The target is an alkylmercury lyase from Rhipicephalus, or possibly one domain of it. Its binding site combines helical surfaces, an exposed strand and nearby loops.

Target sequence: MAEEDINTLCLLMRPLSLDQVRSLEDDKVIPGLRLGDVQDHEEACDKVRAALKSGESRPVRLPKLAAAYCWLFARNQRLTWALFALDRSMPPVHDFTLQTLIATGLTFPGVDIGYVTLTRGRERYACAITAEKQSDPEGAQIVVGMCAWQDLPYLAMCFPGTSCATRVQRIVDGILECKCDEIFLGCYTGIDRTLAQANIHRMQPESDSESAEIDIETVD

Starting minibinder sequence: MDRRRVRERILRVLRRARRFARAIADGEDVDLYFFLREDDDGDITVYFYVRTDDDEYRFKLEARD

The binder's helix lies against the target helix carrying Q99 to T104, and the first of its three strands pairs with target I113 and Y115. All structures and binding outcomes here are computed, not measured. Each candidate makes replacements in the incumbent, the best binder so far, and is compared with it.

## Candidate 1

Q: In the binder's helix, R7 touches target T104 and forms a salt bridge with E177, while L14 only grazes the surface around target Y115. Could R7Y with L14H boost predicted affinity?

A: Yes, it likely does, and this becomes the incumbent. Y7 gives up the salt bridge and rests on target T104 and K179. H14 meets target F96 and Q99 and hydrogen-bonds to Y115. A ring with polar atoms plausibly suits that partly polar patch, though either replacement could be responsible.

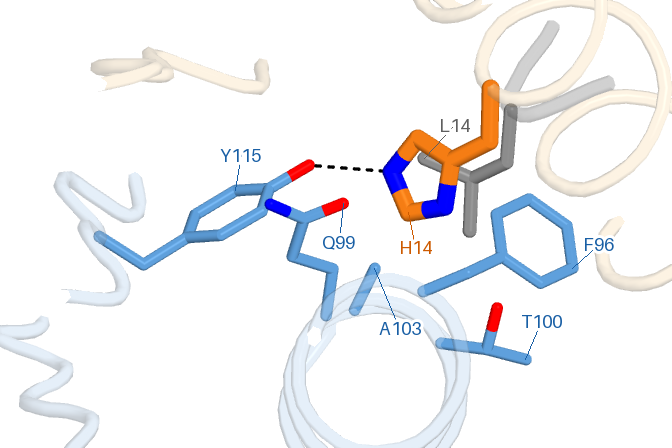
L14H beside target F96, Q99, T100, A103 and Y115, with the old side chain gray, the new one orange and target residues blue. Each close-up shows one of several predicted models, with close polar atoms joined by dashes; the text follows the consensus of the predictions, so the two can differ.

## Candidate 2

Q: Binder L11 touches target F96 and T100, F34 and L36 pair with target Y115 and I113, and binder R58 brushes target V60. Is the L11M, F34I, L36Y, R58Y variant predicted to bind more strongly?

A: No, it appears to bind far more weakly. The complex cannot be placed reliably, so the new contacts are unknown. Reshaping two side chains on the pairing strand may spoil the fit.

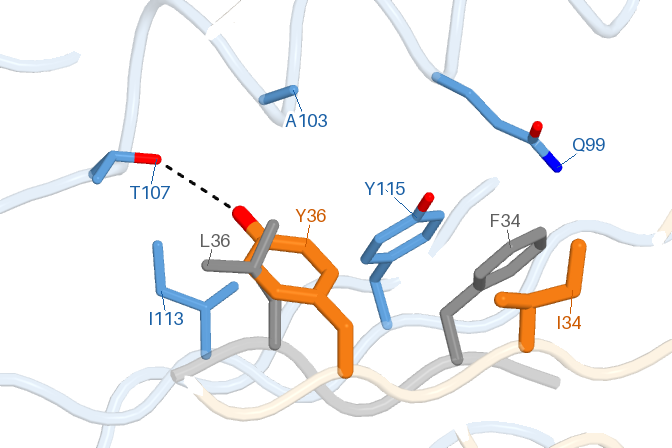
L36Y and F34I near target Q99, A103, T107, I113 and Y115.

## Candidate 3

Q: Binder Y7 touches target T104 and K179, and D31 skims target L118. Binder Y33 covers target P63, A67 and V116, while Y49 hydrogen-bonds to the target P59 backbone. Could Y7S, D31N, Y33F and Y49F tighten the modelled hold?

A: No, the predicted hold is much looser. F33 keeps its partners and N31 stays peripheral, but S7 reaches only target T104 and F49 loses the hydrogen bond. Neighboring helix contacts also fade, so shrinking position 7 is one suspect.

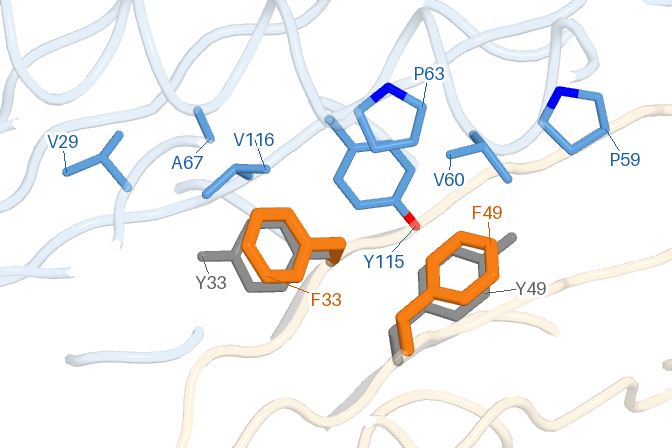
Y33F and Y49F near target P59, V60, P63, A67 and V116.

## Candidate 4

Q: Binder E38, on the first strand, hydrogen-bonds to target T107 and touches F108 and P109. How does E38M fare against the incumbent?

A: It fares better in the prediction and is carried forward. M38 lies along target T107, F108 and P109 and adds a backbone hydrogen bond with G110. A flexible, nonpolar side chain probably suits this largely hydrophobic loop better than a charged one.

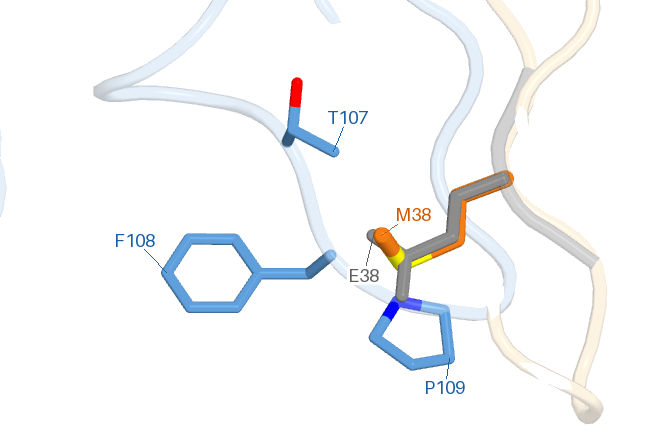
E38M beside target T107, F108 and P109.

## Candidate 5

Q: Binder R37 forms a salt bridge with target D112, and D53, in a loop, grazes target K28. Could R37A with D53E boost predicted affinity?

A: No, binding likely stays level, and the incumbent remains. A37 only brushes target V111 and D112, and E53 has no lasting partner. The salt bridge seems dispensable, perhaps because the target's nearby positive charges offset its benefit.

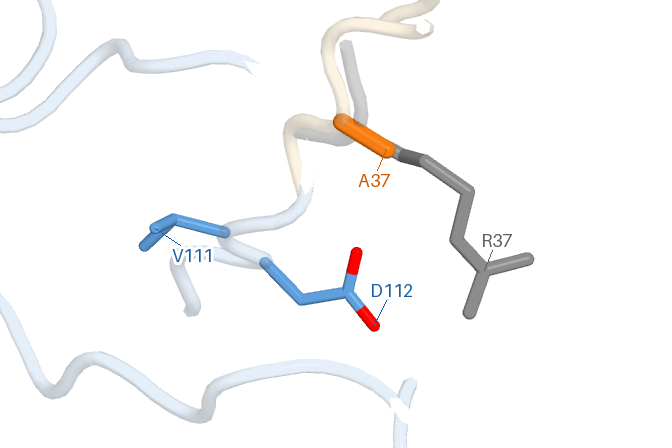
R37A beside target V111 and D112.

## Candidate 6

Q: Binder R18, in the helix, forms a salt bridge with target D95 and leans on F96. Is R18L predicted to bind more strongly?

A: No, it appears comparable and is not kept. L18 retains the contact with target F96 without the salt bridge, suggesting that this charge pair contributes little.

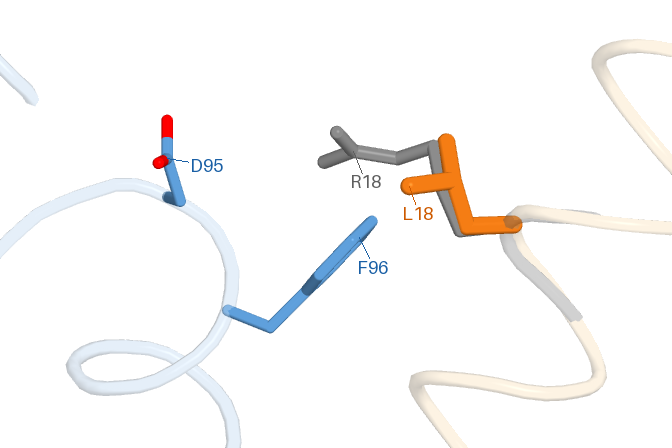
R18L beside target D95 and F96.

## Candidate 7

Q: Binder Y7 now sits against target T100, L101, T104 and C178, and M38 against the target's T107 to G110 loop. Binder L32 and D53 only skim target V116 and K28, respectively. Could Y7R, L32F, M38R and D53F tighten the modelled hold?

A: No, the predicted hold loosens greatly. R7 regains the salt bridge to target E177 but covers less of the target helix. F32 reaches target F96, F53 finds no partner, and R38 keeps the loop contacts. Binder R3 loses its hydrogen bonds to the target backbone, so the helix may be seated less well.

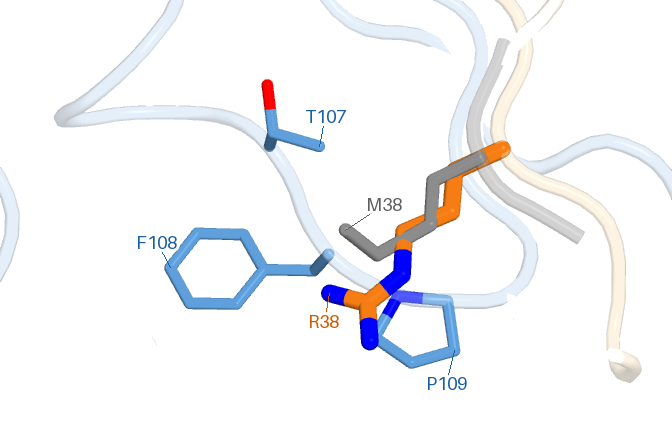
M38R beside target T107, F108 and P109.

## Candidate 8

Q: Binder L32, on the first strand, makes only glancing contact with target V116. How does L32V fare against the incumbent?

A: It is predicted to fare about equally and is set aside. V32 is just as marginal, so trimming this side chain probably costs the interface little.

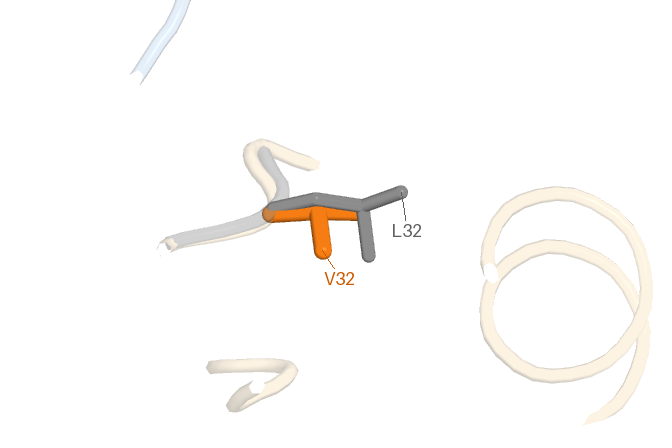
L32V, with no target residue close enough to be drawn.

## Candidate 9

Q: Binder R18 touches target D95 and F96, D31 has no regular partner, F34 rests on target Q99 and Y115, and R51 meets target P31. Could R18P, D31Y, F34L and R51M boost predicted affinity?

A: No, they likely reduce it sharply. Y31 gains target V29, W71, V116 and L118, and M51 keeps its partner, but L34 loses target Q99 and P18 loses contact. Proline lacks the backbone NH that a helix relies on, so distortion is a plausible but untested cause.

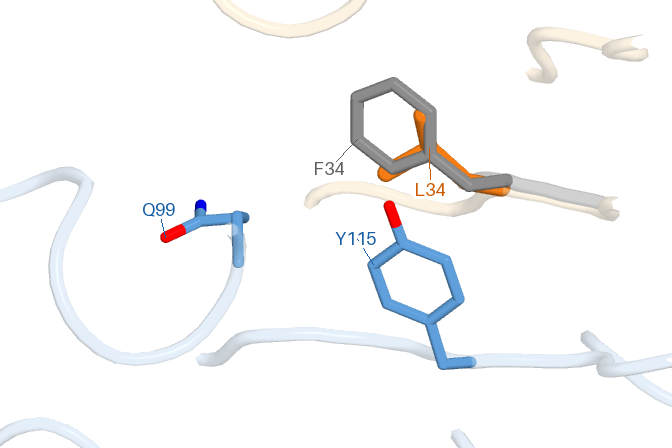
F34L beside target Q99 and Y115.

## Candidate 10

Q: Binder V6 touches target T104 and T107, and Y49 hydrogen-bonds to the target P59 backbone. Binder Y57 and R58, on the third strand, have no lasting target contacts. Is the V6I, Y49M, Y57E, R58Y variant predicted to bind more strongly?

A: No, it appears comparable, so the incumbent stays. I6 keeps both threonines, binder Y58 reaches target V60, and M49 and E57 sit free of the target. The Y49 hydrogen bond seems expendable, unless the new contact compensates.

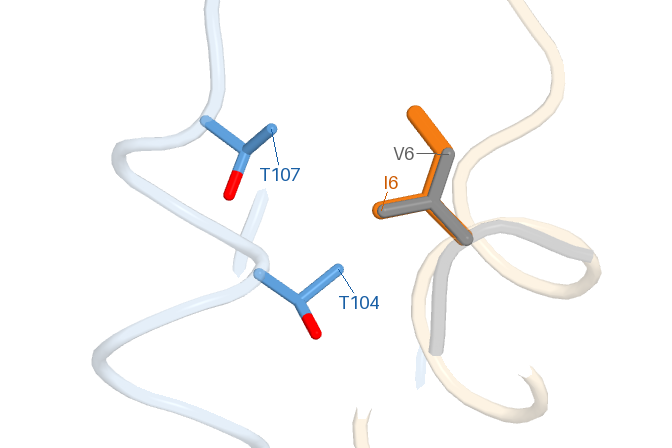
V6I beside target T104 and T107.

## Candidate 11

Q: Binder V46, on the second strand, lightly brushes target Y115. Could V46E tighten the modelled hold?

A: No, the predicted hold is far looser. E46 hydrogen-bonds to target Y115, but binder H14 loses its bond to target Q99, and binder L36 its side-chain contact with target I113. Burying a charge here probably costs more than the new bond repays.

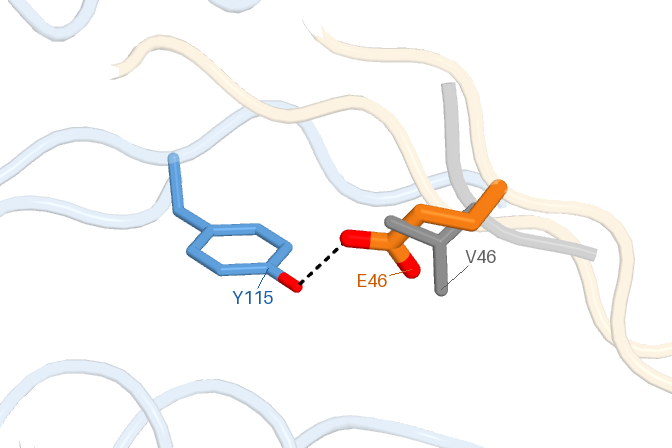
V46E beside target Y115.

## Candidate 12

Q: Binder H14 nestles against target Q99, T100 and Y115, hydrogen-bonding to each. How does H14F fare against the incumbent?

A: It fares far worse in the prediction. F14 touches those residues plus target F96 and A103, yet its ring cannot form the hydrogen bonds. This lone replacement suggests that histidine's polar interactions matter more here than extra hydrophobic contact.

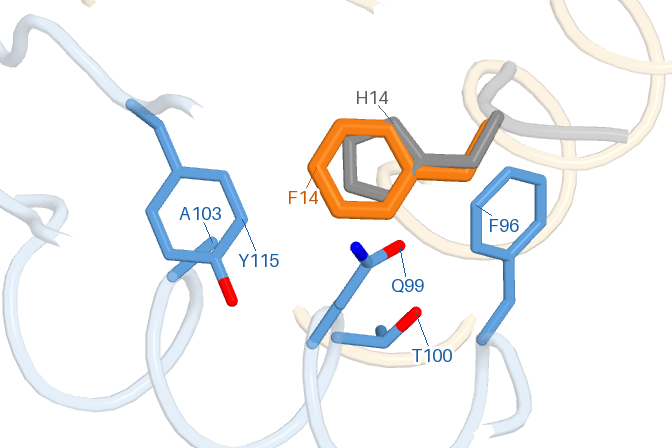
H14F among target F96, Q99, T100, A103 and Y115.

## Candidate 13

Q: Binder Y7 and I10 lie against target T100 and T104, H14 bonds to target Q99, T100 and Y115, and Y49 bonds to the target P59 backbone. Could Y7R, I10V, H14E and Y49M boost predicted affinity?

A: No, binding likely drops steeply. R7 pairs with target E177, V10 trades target T100 for T107, E14 bonds only to target Y115, and M49 loses contact. All three helix positions let go of target T100, which may explain the decline.

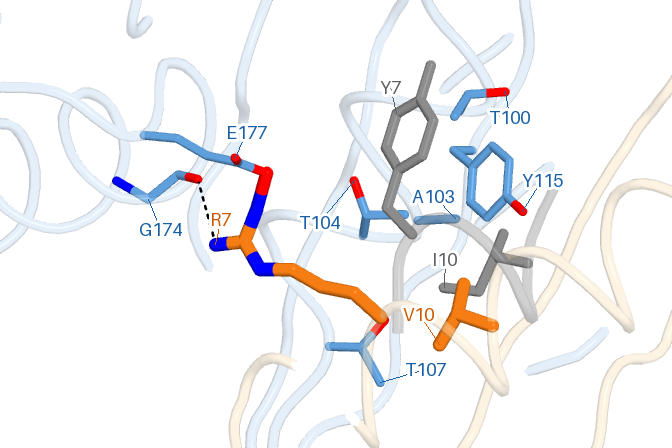
Y7R and I10V near target T100, A103, T104, T107 and E177.

## Candidate 14

Q: Binder V46 grazes target Y115, while Y47, E62 and D65 make no persistent target contact. Is the V46L, Y47R, E62V, D65N variant predicted to bind more strongly?

A: Yes, it appears to, and it becomes the incumbent. R47 reaches target P59, L46 still only grazes target Y115, and V62 and N65 remain off the interface. Binder I10 and L36 gain target T107 and Y115, respectively. Leucine may fill the interior better, but these modest changes do not single out a cause.

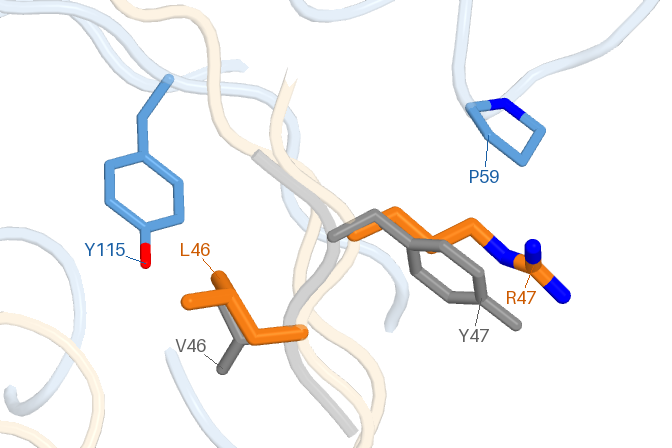
V46L and Y47R near target P59 and Y115.

## Candidate 15

Q: Binder H14 and F34 both engage target Q99 and Y115, R37 pairs with target D112, and Y49 bonds to the target P59 backbone. Could H14N, F34L, R37H and Y49M tighten the modelled hold?

A: No, the predicted hold is much looser. The binder shifts, and none of the new residues stays in contact with the target. Earlier candidates tolerate replacements at 37 and 49, which casts more suspicion on 14 and 34.

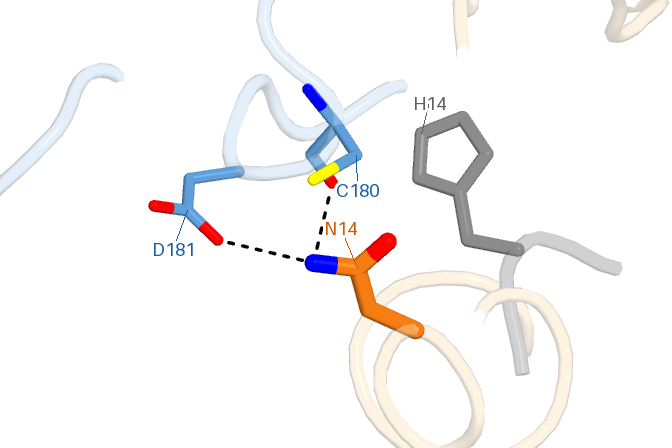
H14N near target C180 and D181, with the earlier binder overlaid on this candidate's pose.

## Candidate 16

Q: Binder V6, early in the helix, touches target T104. How does V6T fare against the incumbent?

A: It is predicted to fare about equally and is not adopted. T6 keeps that contact, probably because threonine has nearly the same branched shape as valine.

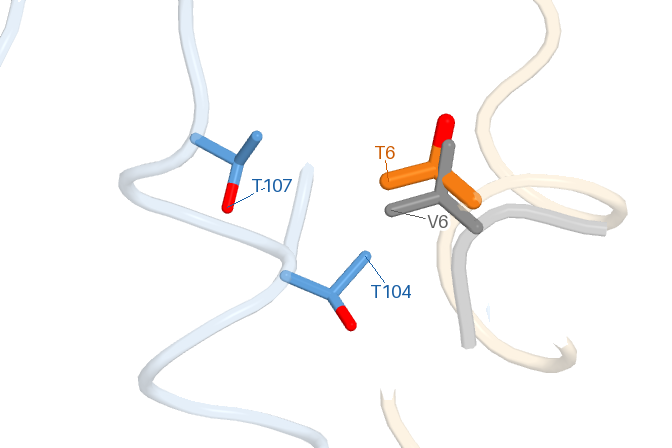
V6T beside target T104 and T107.

## Candidate 17

Q: Binder V6 touches target T104, and R51 meets target P31 and hydrogen-bonds to the K28 backbone. Binder D40 and R58 skim target P109 and V60, respectively. Could V6F, D40N, R51M and R58Y boost predicted affinity?

A: No, they likely reduce it. F6 adds target T107, binder Y58 settles on target V60, and N40 stays marginal, but M51 loses the hydrogen bond. Binder R3 also loses its bonds to target T104 and T107, perhaps crowded by the bulky F6.

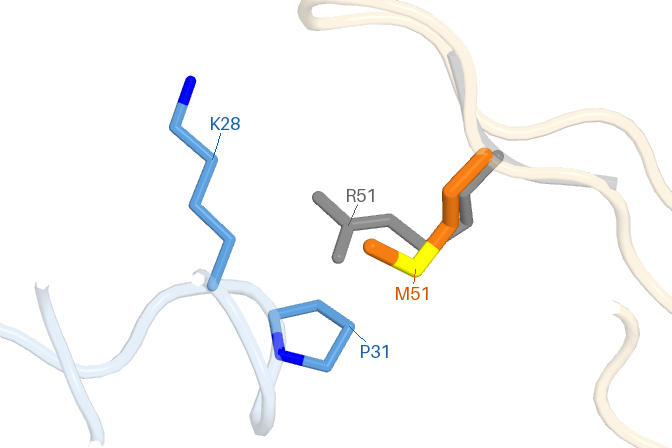
R51M beside target K28 and P31.

## Candidate 18

Q: Binder I44, on the second strand, has no consistent target contact. Is I44L predicted to bind more strongly?

A: No, it appears comparable, and the incumbent stands. L44 merely brushes target T107, so this swap between similar hydrophobic residues seems to change little.

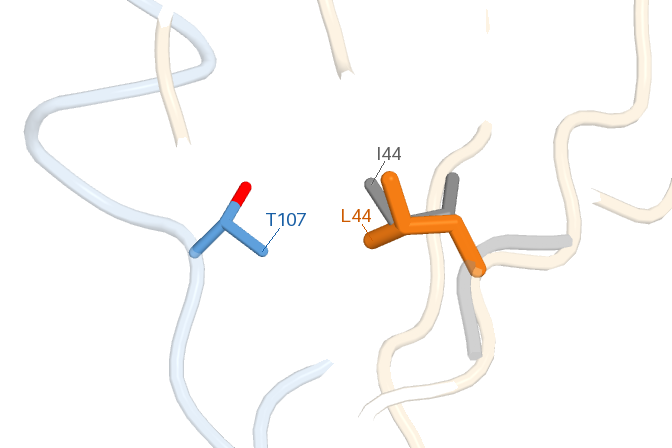
I44L beside target T107.

## What the target wants

The best design is candidate 14, carrying R7Y, L14H, E38M, V46L, Y47R, E62V and D65N. It is predicted to bind far better than the start, with a confidently modelled interface.

Final sequence: MDRRRVYERILRVHRRARRFARAIADGEDVDLYFFLRMDDDGDITLRFYVRTDDDEYRFKLVARN

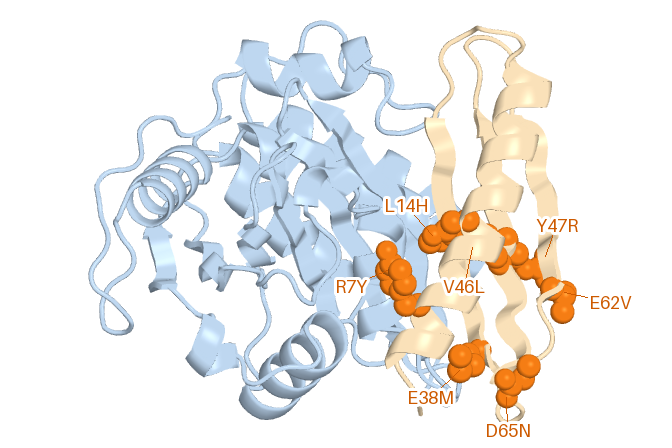
The final complex, with the target pale blue, the binder pale orange and side chains that differ from the start as orange spheres.

The predictions favor a binder strand whose positions 34, 36 and 38 make backbone bonds to target Y115, I113 and G110. The best design keeps aromatic Y33, F34 and F35 and hydrophobic L36, although their side chains are never tested alone. Position 38 does better with methionine than glutamate against target F108 and P109.

On the binder's helix, the clearest preference is histidine at 14, hydrogen-bonding to target Q99, T100 and Y115. Y7 and I10 cover target T100 and T104, and R3 bonds to the target backbone, but their support comes from combined replacements. Position 6 accepts small branched side chains, while the salt bridges from binder 18 and 37 appear optional.

The predictions argue most directly against phenylalanine at binder 14 and glutamate at 46, where valine and leucine both fit. With less certainty, they disfavor smaller side chains at 34, serine or arginine at 7, proline at 18 and a bulky ring at 6.